Substitutions in a nanobody against a YlxR domain-containing protein

The target is a YlxR domain-containing protein, with this sequence: MILKKVKKVPQRKCIACQDRDSKKELIRIVKNKEGKIFLDPTGRANGRGAYVCKSSECLKKAIKSKALNKAFKIDVPDEVYDNLLMELEEYEK

The starting nanobody, numbered sequentially along its chain, is: QLQLVESGGGLVQAGGSMRLSCAASRNIDNFIMGWHRQAPGKQRELVAKILKGRTRYADSVKGRFTISRDNTKNTVYLQMNSLKVEDTAVYYCAAYDYRINEYYWGQGTQVTVSS

Modelled complex:
Amino acid sequence: MILKKVKKVPQRKCIACQDRDSKKELIRIVKNKEGKIFLDPTGRANGRGAYVCKSSECLKKAIKSKALNKAFKIDVPDEVYDNLLMELEEYEK
Amino acid sequence: QLQLVESGGGLVQAGGSMRLSCAASRNIDNFIMGWHRQAPGKQRELVAKILKGRTRYADSVKGRFTISRDNTKNTVYLQMNSLKVEDTAVYYCAAYDYRINEYYWGQGTQVTVSS
Repeated sequence: MILKKVKKVPQRKCIACQDRDSKKELIRIVKNKEGKIFLDPTGRANGRGAYVCKSSECLKKAIKSKALNKAFKIDVPDEVYDNLLMELEEYEK
Repeated sequence: QLQLVESGGGLVQAGGSMRLSCAASRNIDNFIMGWHRQAPGKQRELVAKILKGRTRYADSVKGRFTISRDNTKNTVYLQMNSLKVEDTAVYYCAAYDYRINEYYWGQGTQVTVSS
């Protein structure tokens, strides 16, 4: 008999810098059922999520380490990474 | 649905200049707008893209081509200077809606650079 379940809180650390400090704002990157990868600023898109700081520095680190390849279990094209970087730079301000 | 209509292509001598235009049917603020090109027998390749004031260029055109936009006209431009025969291709306007991860394409405009 399960007497009590601990509510699991979504992971809130950046996949690039592993920073757990909640003072940094994070933005979700999602891979949906069709395999499309995009920024999800509201966090409401369906699919597998990964989080990065709202910082082009952190996303550049993720690009160099291919962190999304691990998170989404696919070979993410360089163009997709660059599109994500361009989008994130608009949210950084 | 977003519709894109290219214009401005044609025949130009090497060393010349040409300006392409891409008129969008609605506001383009939330799109990565770009130009791609496809030469005969080759795959379509990125030439330039723009989001707000940020630009990216293929190495083969850097310093010669300039992408720009006019949000009041929902129009994107490609200024092509110092044209080479190797720039001969069909040029396509592209819009990437990064909110839904969808591409929209124009029908293309032919650019022919003669020696």

All structures and effects on binding described here are computed predictions, and none is an experimental measurement.

Step 1. What does G53T, in the nanobody's CDR2, do to the complex?

Prediction: Stability is essentially unchanged, so the starting design remains the reference, the best design so far and the one on which the next substitution is made. Glycine has no steady contact with the target here, and threonine only grazes target K93. The added side chain seems to fit without finding a useful partner.

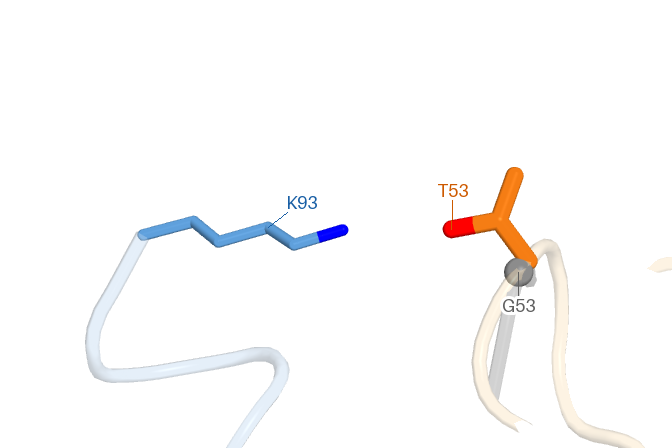
G53T beside target K93, with the old residue in gray, the new one in orange and the target in blue. The close-ups each come from a single predicted structure, whose polar contacts are dashed; some don't hold up in repeat predictions, and the text doesn't count them.

Step 2. How does I100L in CDR3 compare with the reference?

Prediction: The complex is expected to be about as stable as before, and I100 stays. Isoleucine and leucine are the same size and differ in where they branch. Each only brushes target K36, so moving the branch probably changes little that the target can sense.

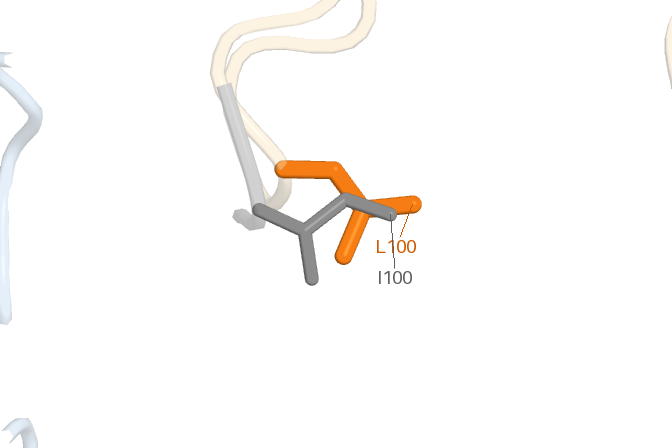
I100L, with no target residue near enough to be drawn.

Step 3. What follows from R54T in CDR2?

Prediction: R54T is predicted to stabilize the complex and becomes part of the reference. The arginine forms salt bridges with target E89 and E90, lies against E89 and hydrogen bonds to its backbone, but it also brings a positive charge close to target K93. Threonine replaces all this with a hydrogen bond to E90. Relief from charge repulsion, together with the lower cost of holding a short side chain still, may outweigh the lost salt bridges.

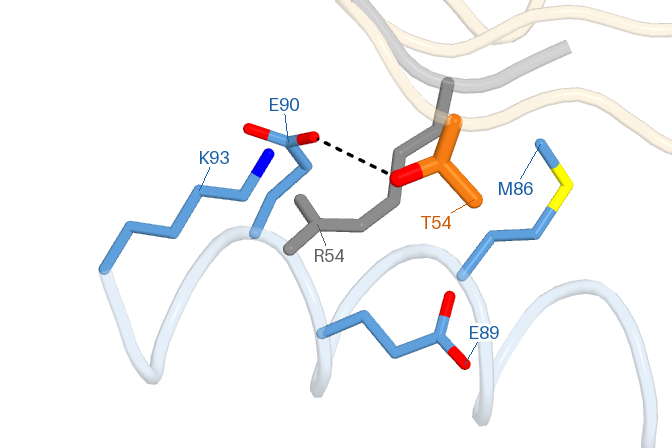
R54T with target M86, E89, E90 and K93.

Step 4. What is the effect of K52Y in CDR2?

Prediction: This substitution is expected to destabilize the complex, so K52 is retained. The lysine rests against target E90, where a positive side chain suits the acidic surroundings. Tyrosine removes that charge and adds a rigid ring, but the variant cannot be placed reliably on the target, so its contacts offer no explanation.

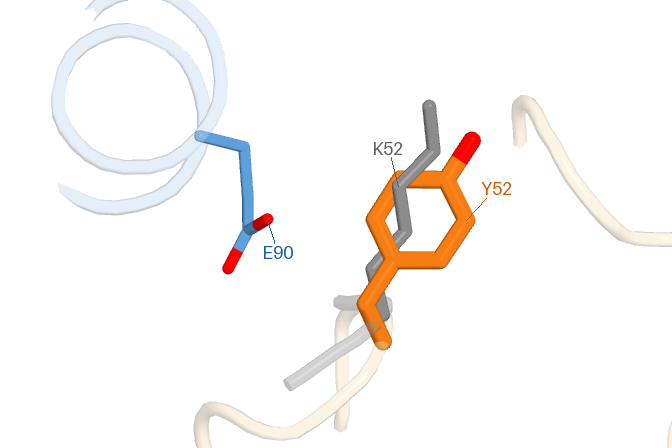
K52Y near target E90.

Step 5. How does the complex respond to Y98W in CDR3?

Prediction: The modelled complex is destabilized, and the reference keeps Y98. Tyrosine and tryptophan both lie against target E87, so the larger ring gains no new partner. Its bulk may be awkward beside this helix, although the contacts alone do not show why it fares worse.

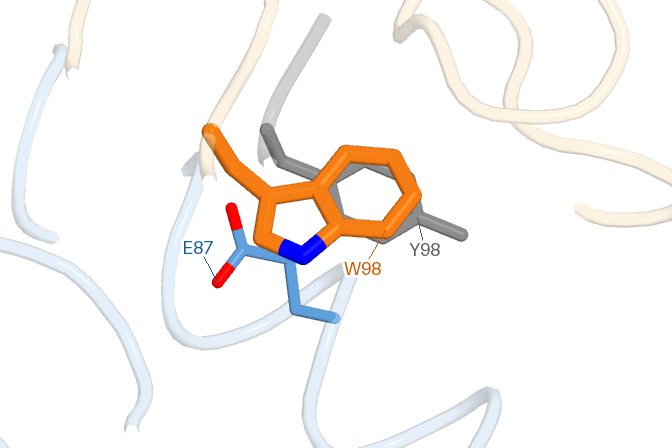
Y98W beside target E87.

Step 6. What does Y98I do at the same position?

Prediction: Y98I is predicted to stabilize the complex and joins R54T in the reference. Isoleucine keeps the contact with target E87, and the neighboring nanobody residue R99 now settles against target F38. Isoleucine thus ranks above tyrosine, and tyrosine above tryptophan. That order suggests that a more compact side chain covers E87 adequately while letting the loop sit better.

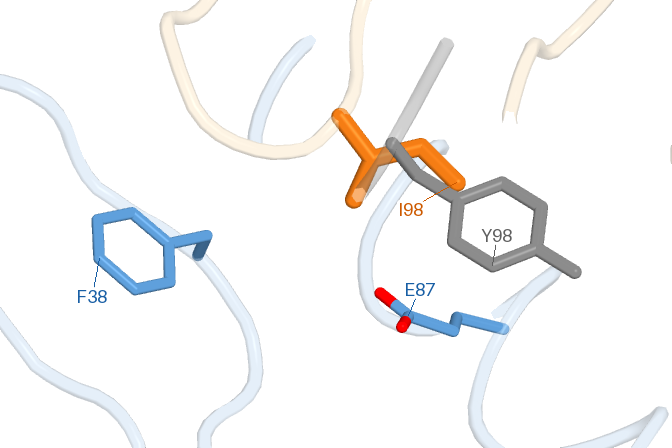
Y98I with target F38 and E87.

Step 7. What happens with L51I in CDR2?

Prediction: Computed stability stays about level, and L51 remains. Leucine spans target M86, E87 and E90, whereas isoleucine meets only M86. Since losing the glutamate contacts costs so little, the nonpolar contact with methionine may be the more useful part of what this position does.

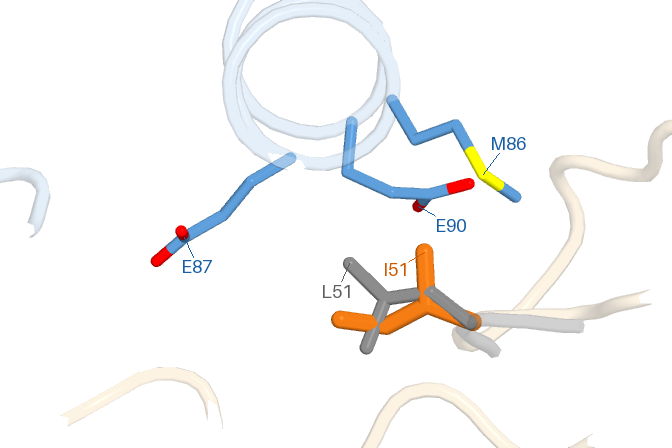
L51I facing target M86, E87 and E90.

Step 8. How does I32T in CDR1 affect the complex?

Prediction: Destabilization is expected, and the substitution is set aside. Isoleucine sits against target N83 and M86, while threonine keeps only M86. Both side chains branch near the backbone, but threonine is smaller and more polar, so it probably covers this stretch of helix less well.

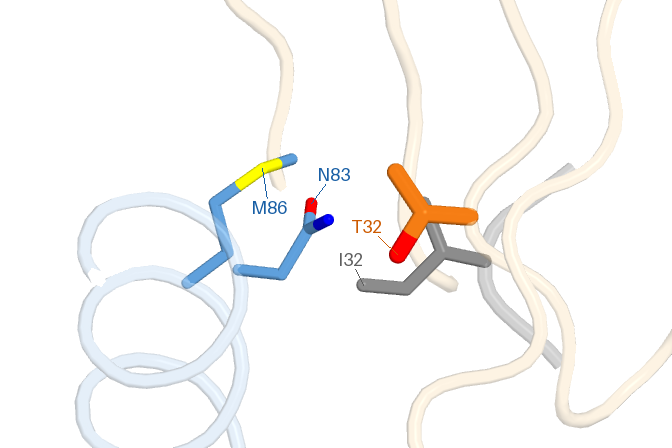
I32T beside target N83 and M86.

Step 9. What comes of T54Q in CDR2?

Prediction: T54Q is predicted to destabilize the complex, so T54 stays. In the current reference, threonine lies against target M86 and E90 and hydrogen bonds to E90 through both side chain and backbone. Glutamine touches M86 and E89 and bonds to E90 and the backbone of M86, but its own backbone bond to E90 is gone.

Other backbone hydrogen bonds go too, from nanobody G53 to target E90 and from nanobody I100 to target K36, and nanobody N101 replaces R99 against target F38. The longer side chain appears to make its contacts at the price of shifting both loops.

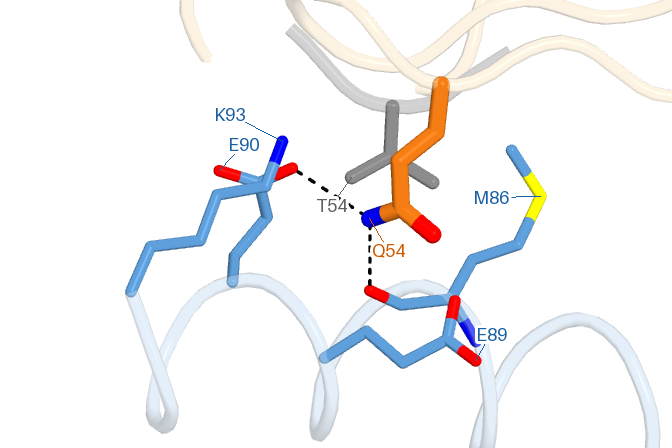
T54Q among target M86, E89, E90 and K93.

Step 10. How does Y103N in CDR3 fare?

Prediction: It destabilizes the modelled complex and is not carried forward. Tyrosine leans on target E79 and hydrogen bonds to it, whereas asparagine makes no lasting contact with the target. Nanobody R99 also leaves target F38. Asparagine can form hydrogen bonds, but it is probably too short to reach E79 from here.

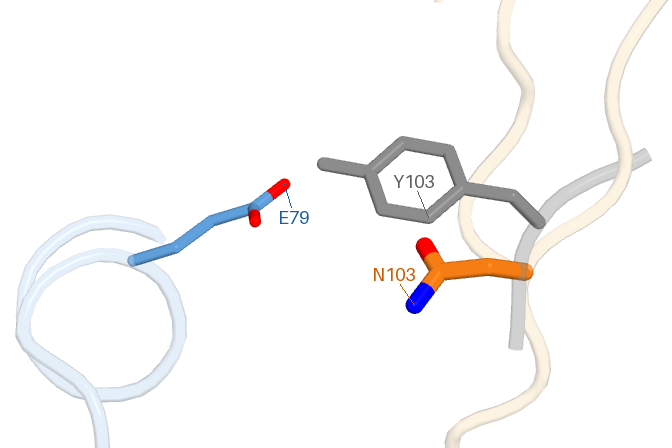
Y103N near target E79.

Step 11. What does T54V in CDR2 change?

Prediction: No appreciable change in stability is expected, and the reference keeps T54. Valine has nearly the shape of threonine, with a methyl in place of the hydroxyl. It fits against target M86, E89 and E90 without threonine's hydrogen bonds to E90, and nanobody L51 loses touch with E90. The even result suggests that a short, branched shape matters more here than those bonds.

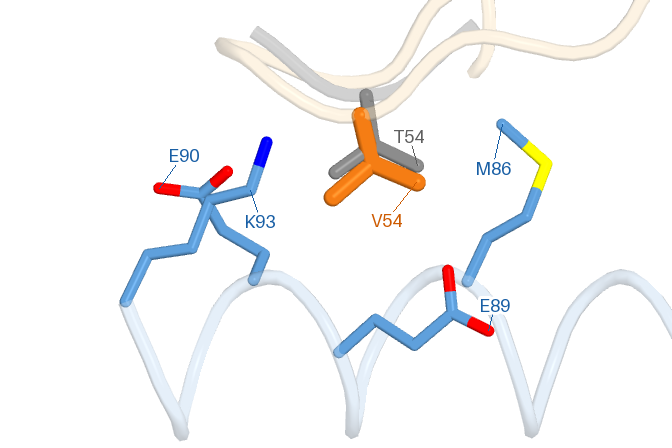
T54V with target M86, E89, E90 and K93.

Step 12. What is the result of I50Y in CDR2?

Prediction: The substitution is predicted to destabilize the complex, so I50 is kept. Either residue makes only glancing contact with target M86, and the differences lie further along the loop. Nanobody G53 and T54 lose their backbone hydrogen bonds to target E90, and T54 no longer rests against it. The large ring may act indirectly, by altering the shape of CDR2.

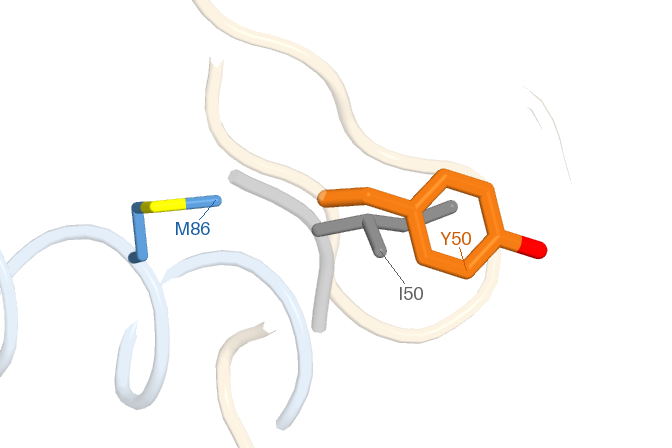
I50Y near target M86.

Step 13. What happens when T54R restores the starting residue, now alongside I98?

Prediction: Arginine is expected to destabilize the complex, and T54 stays. It forms a salt bridge with target E90, lies along E89 and E90 and bonds to the backbone of E89, while nanobody Y103 gains a hydrogen bond to target N83. However, threonine's contact with target M86 disappears, as do the backbone bonds from nanobody positions 53 and 54 to E90. As with glutamine, a long side chain seems to keep the loop from seating closely.

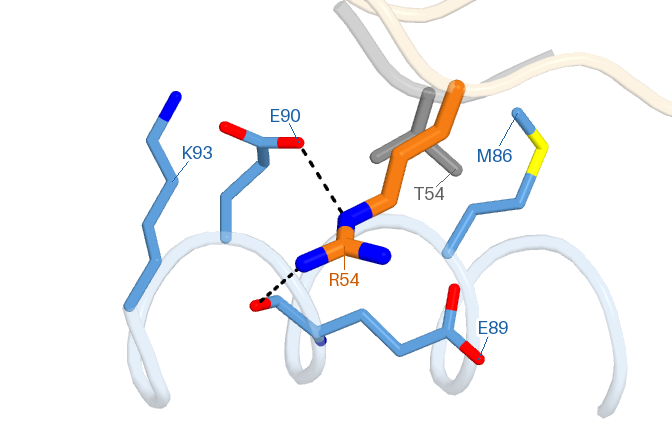
T54R beside target M86, E89, E90 and K93.

Step 14. How does the complex respond to Y103P in CDR3?

Prediction: Y103P destabilizes the computed complex, and the reference is unchanged. Proline loses tyrosine's hydrogen bond and packing with target E79 and finds no steady partner. A new contact between nanobody N101 and target V80 does not make up for it. Proline also restricts the backbone, but the similar result with asparagine points to the loss of E79 as a shared cause.

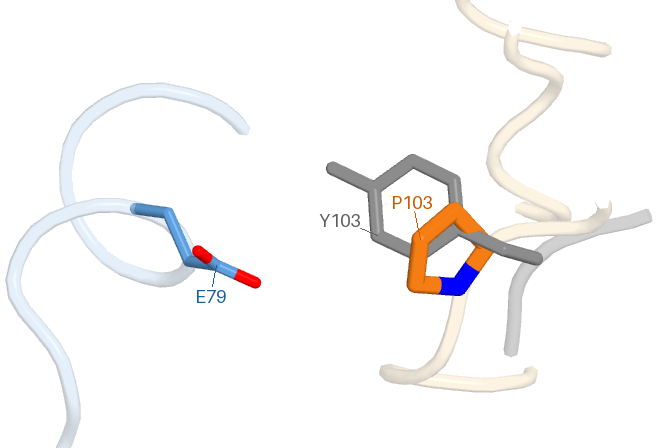
Y103P near target E79.

Step 15. What is the effect of G53W in CDR2?

Prediction: G53W is predicted to destabilize the complex severely, and G53 remains. In the reference, the glycine backbone hydrogen bonds to target E90. With tryptophan, no dependable bound arrangement emerges, so any explanation is tentative. Threonine is tolerated here in the starting design, which suggests that the trouble is the bulk of tryptophan so near the end of the target helix.

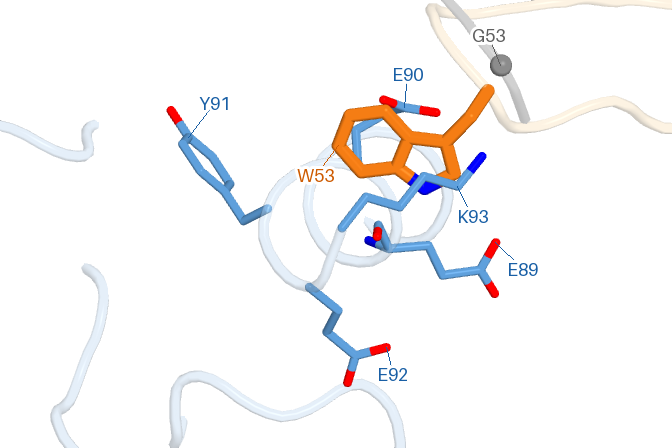
G53W laid onto the reference's pose, with target E89, E90, Y91, E92 and K93.

Step 16. How does R99K in CDR3 compare with the reference?

Prediction: The two are about equal in modelled stability, so R99 stays. Arginine lies against the ring of target F38, while lysine keeps the positive charge but only skims the ring. This particular contact with F38 therefore seems to contribute little.

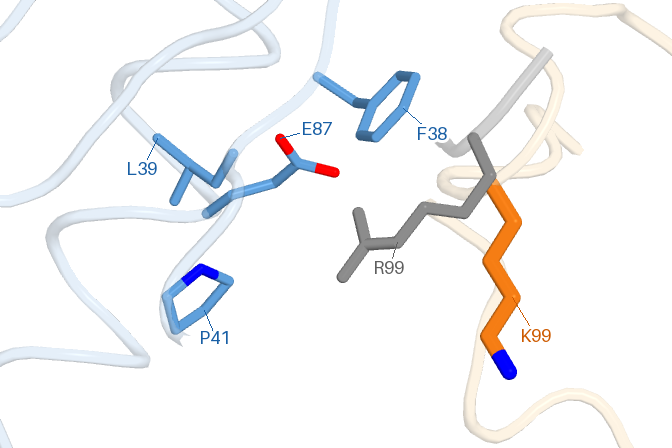
R99K with target F38, L39, P41 and E87.

Step 17. What follows from L51R in CDR2?

Prediction: The expected effect is neutral, and L51 is retained. Arginine keeps leucine's contacts with target M86 and E90 and turns the contact with E87 into a salt bridge. The cost of drawing water away from the charges and ordering a flexible side chain may cancel that gain. Leucine, isoleucine and arginine all reach M86, which could explain their similar standing.

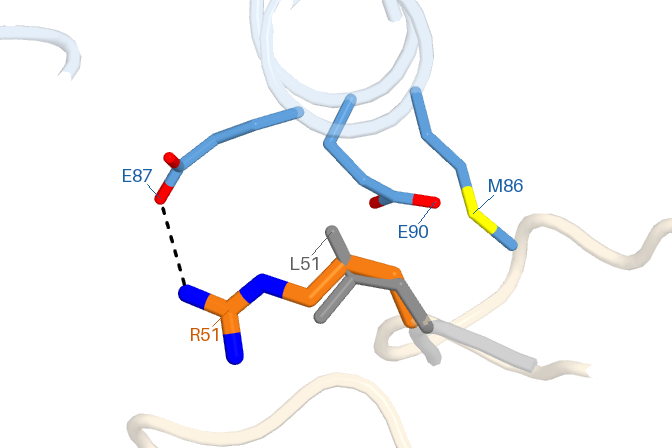
L51R facing target M86, E87 and E90.

Step 18. What does N101A in CDR3 do to the complex?

Prediction: N101A is predicted to stabilize the complex greatly and enters the reference. Asparagine touches target K36 and hydrogen bonds to the backbone of target I37. Alanine gives up that bond and nestles against both K36 and F38 on the target's strand.

Nearby, nanobody R99 moves from target F38 to L39 and P41, and nanobody I100 loses its backbone hydrogen bond to target K36. A methyl group plausibly suits the phenyl ring and the hydrocarbon stem of the lysine better than a polar amide does. Part of the gain may also come from the loop resettling around the smaller residue.

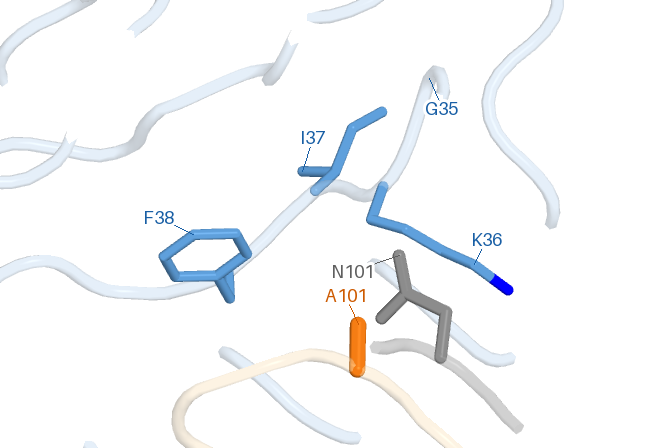
N101A against target G35, K36, I37 and F38.

The best design overall carries R54T/Y98I/N101A. It is predicted to form a far more stable complex than the starting nanobody, and its interface is modelled with confidence. Its sequence is: QLQLVESGGGLVQAGGSMRLSCAASRNIDNFIMGWHRQAPGKQRELVAKILKGTTRYADSVKGRFTISRDNTKNTVYLQMNSLKVEDTAVYYCAAYDIRIAEYYWGQGTQVTVSS

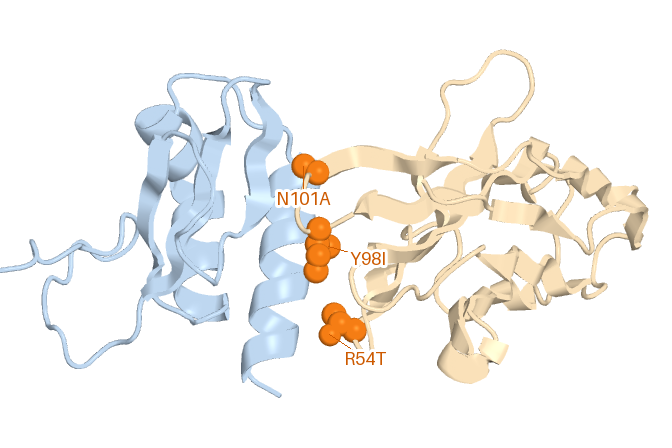
The whole final complex, with the target in pale blue, the nanobody in pale orange and the side chains that differ from the start as orange spheres.

The predictions favor a binder that covers the target's acidic helix from E79 to E90 and reaches the strand around K36 and F38. On the helix, target M86 is surrounded by nanobody I32, K49, L51, T54 and R56. Position 32 does better with isoleucine than with threonine, while position 51 accepts leucine, isoleucine or arginine. Position 54 calls for a short, branched side chain, threonine or valine. Lysine at 52 and glycine at 53 suit target E90, isoleucine at 98 suits target E87, and tyrosine at 103 has the reach for target E79.

On the strand, the favored residue at nanobody position 101 is the small, nonpolar alanine. With it in place, nanobody R99 lies against target L39 and P41, bonds to the backbone of L39 and forms a salt bridge with target E87. Further salt bridges join nanobody K49 to target D82, nanobody R56 to target D82 and E89, and nanobody E102 to target K36, while nanobody Y96 rests on target N83. No step varies K49, R56, Y96 or E102, so their value is inferred from contacts alone.

The predictions argue against large aromatic side chains at nanobody positions 50, 52, 53 and 98, long ones at 54, and replacements at 103 that lose target E79. Although the helix is acidic, introducing arginine brings no predicted gain at 51 and a loss at 54. At these positions, close fit appears to count for more than an extra salt bridge.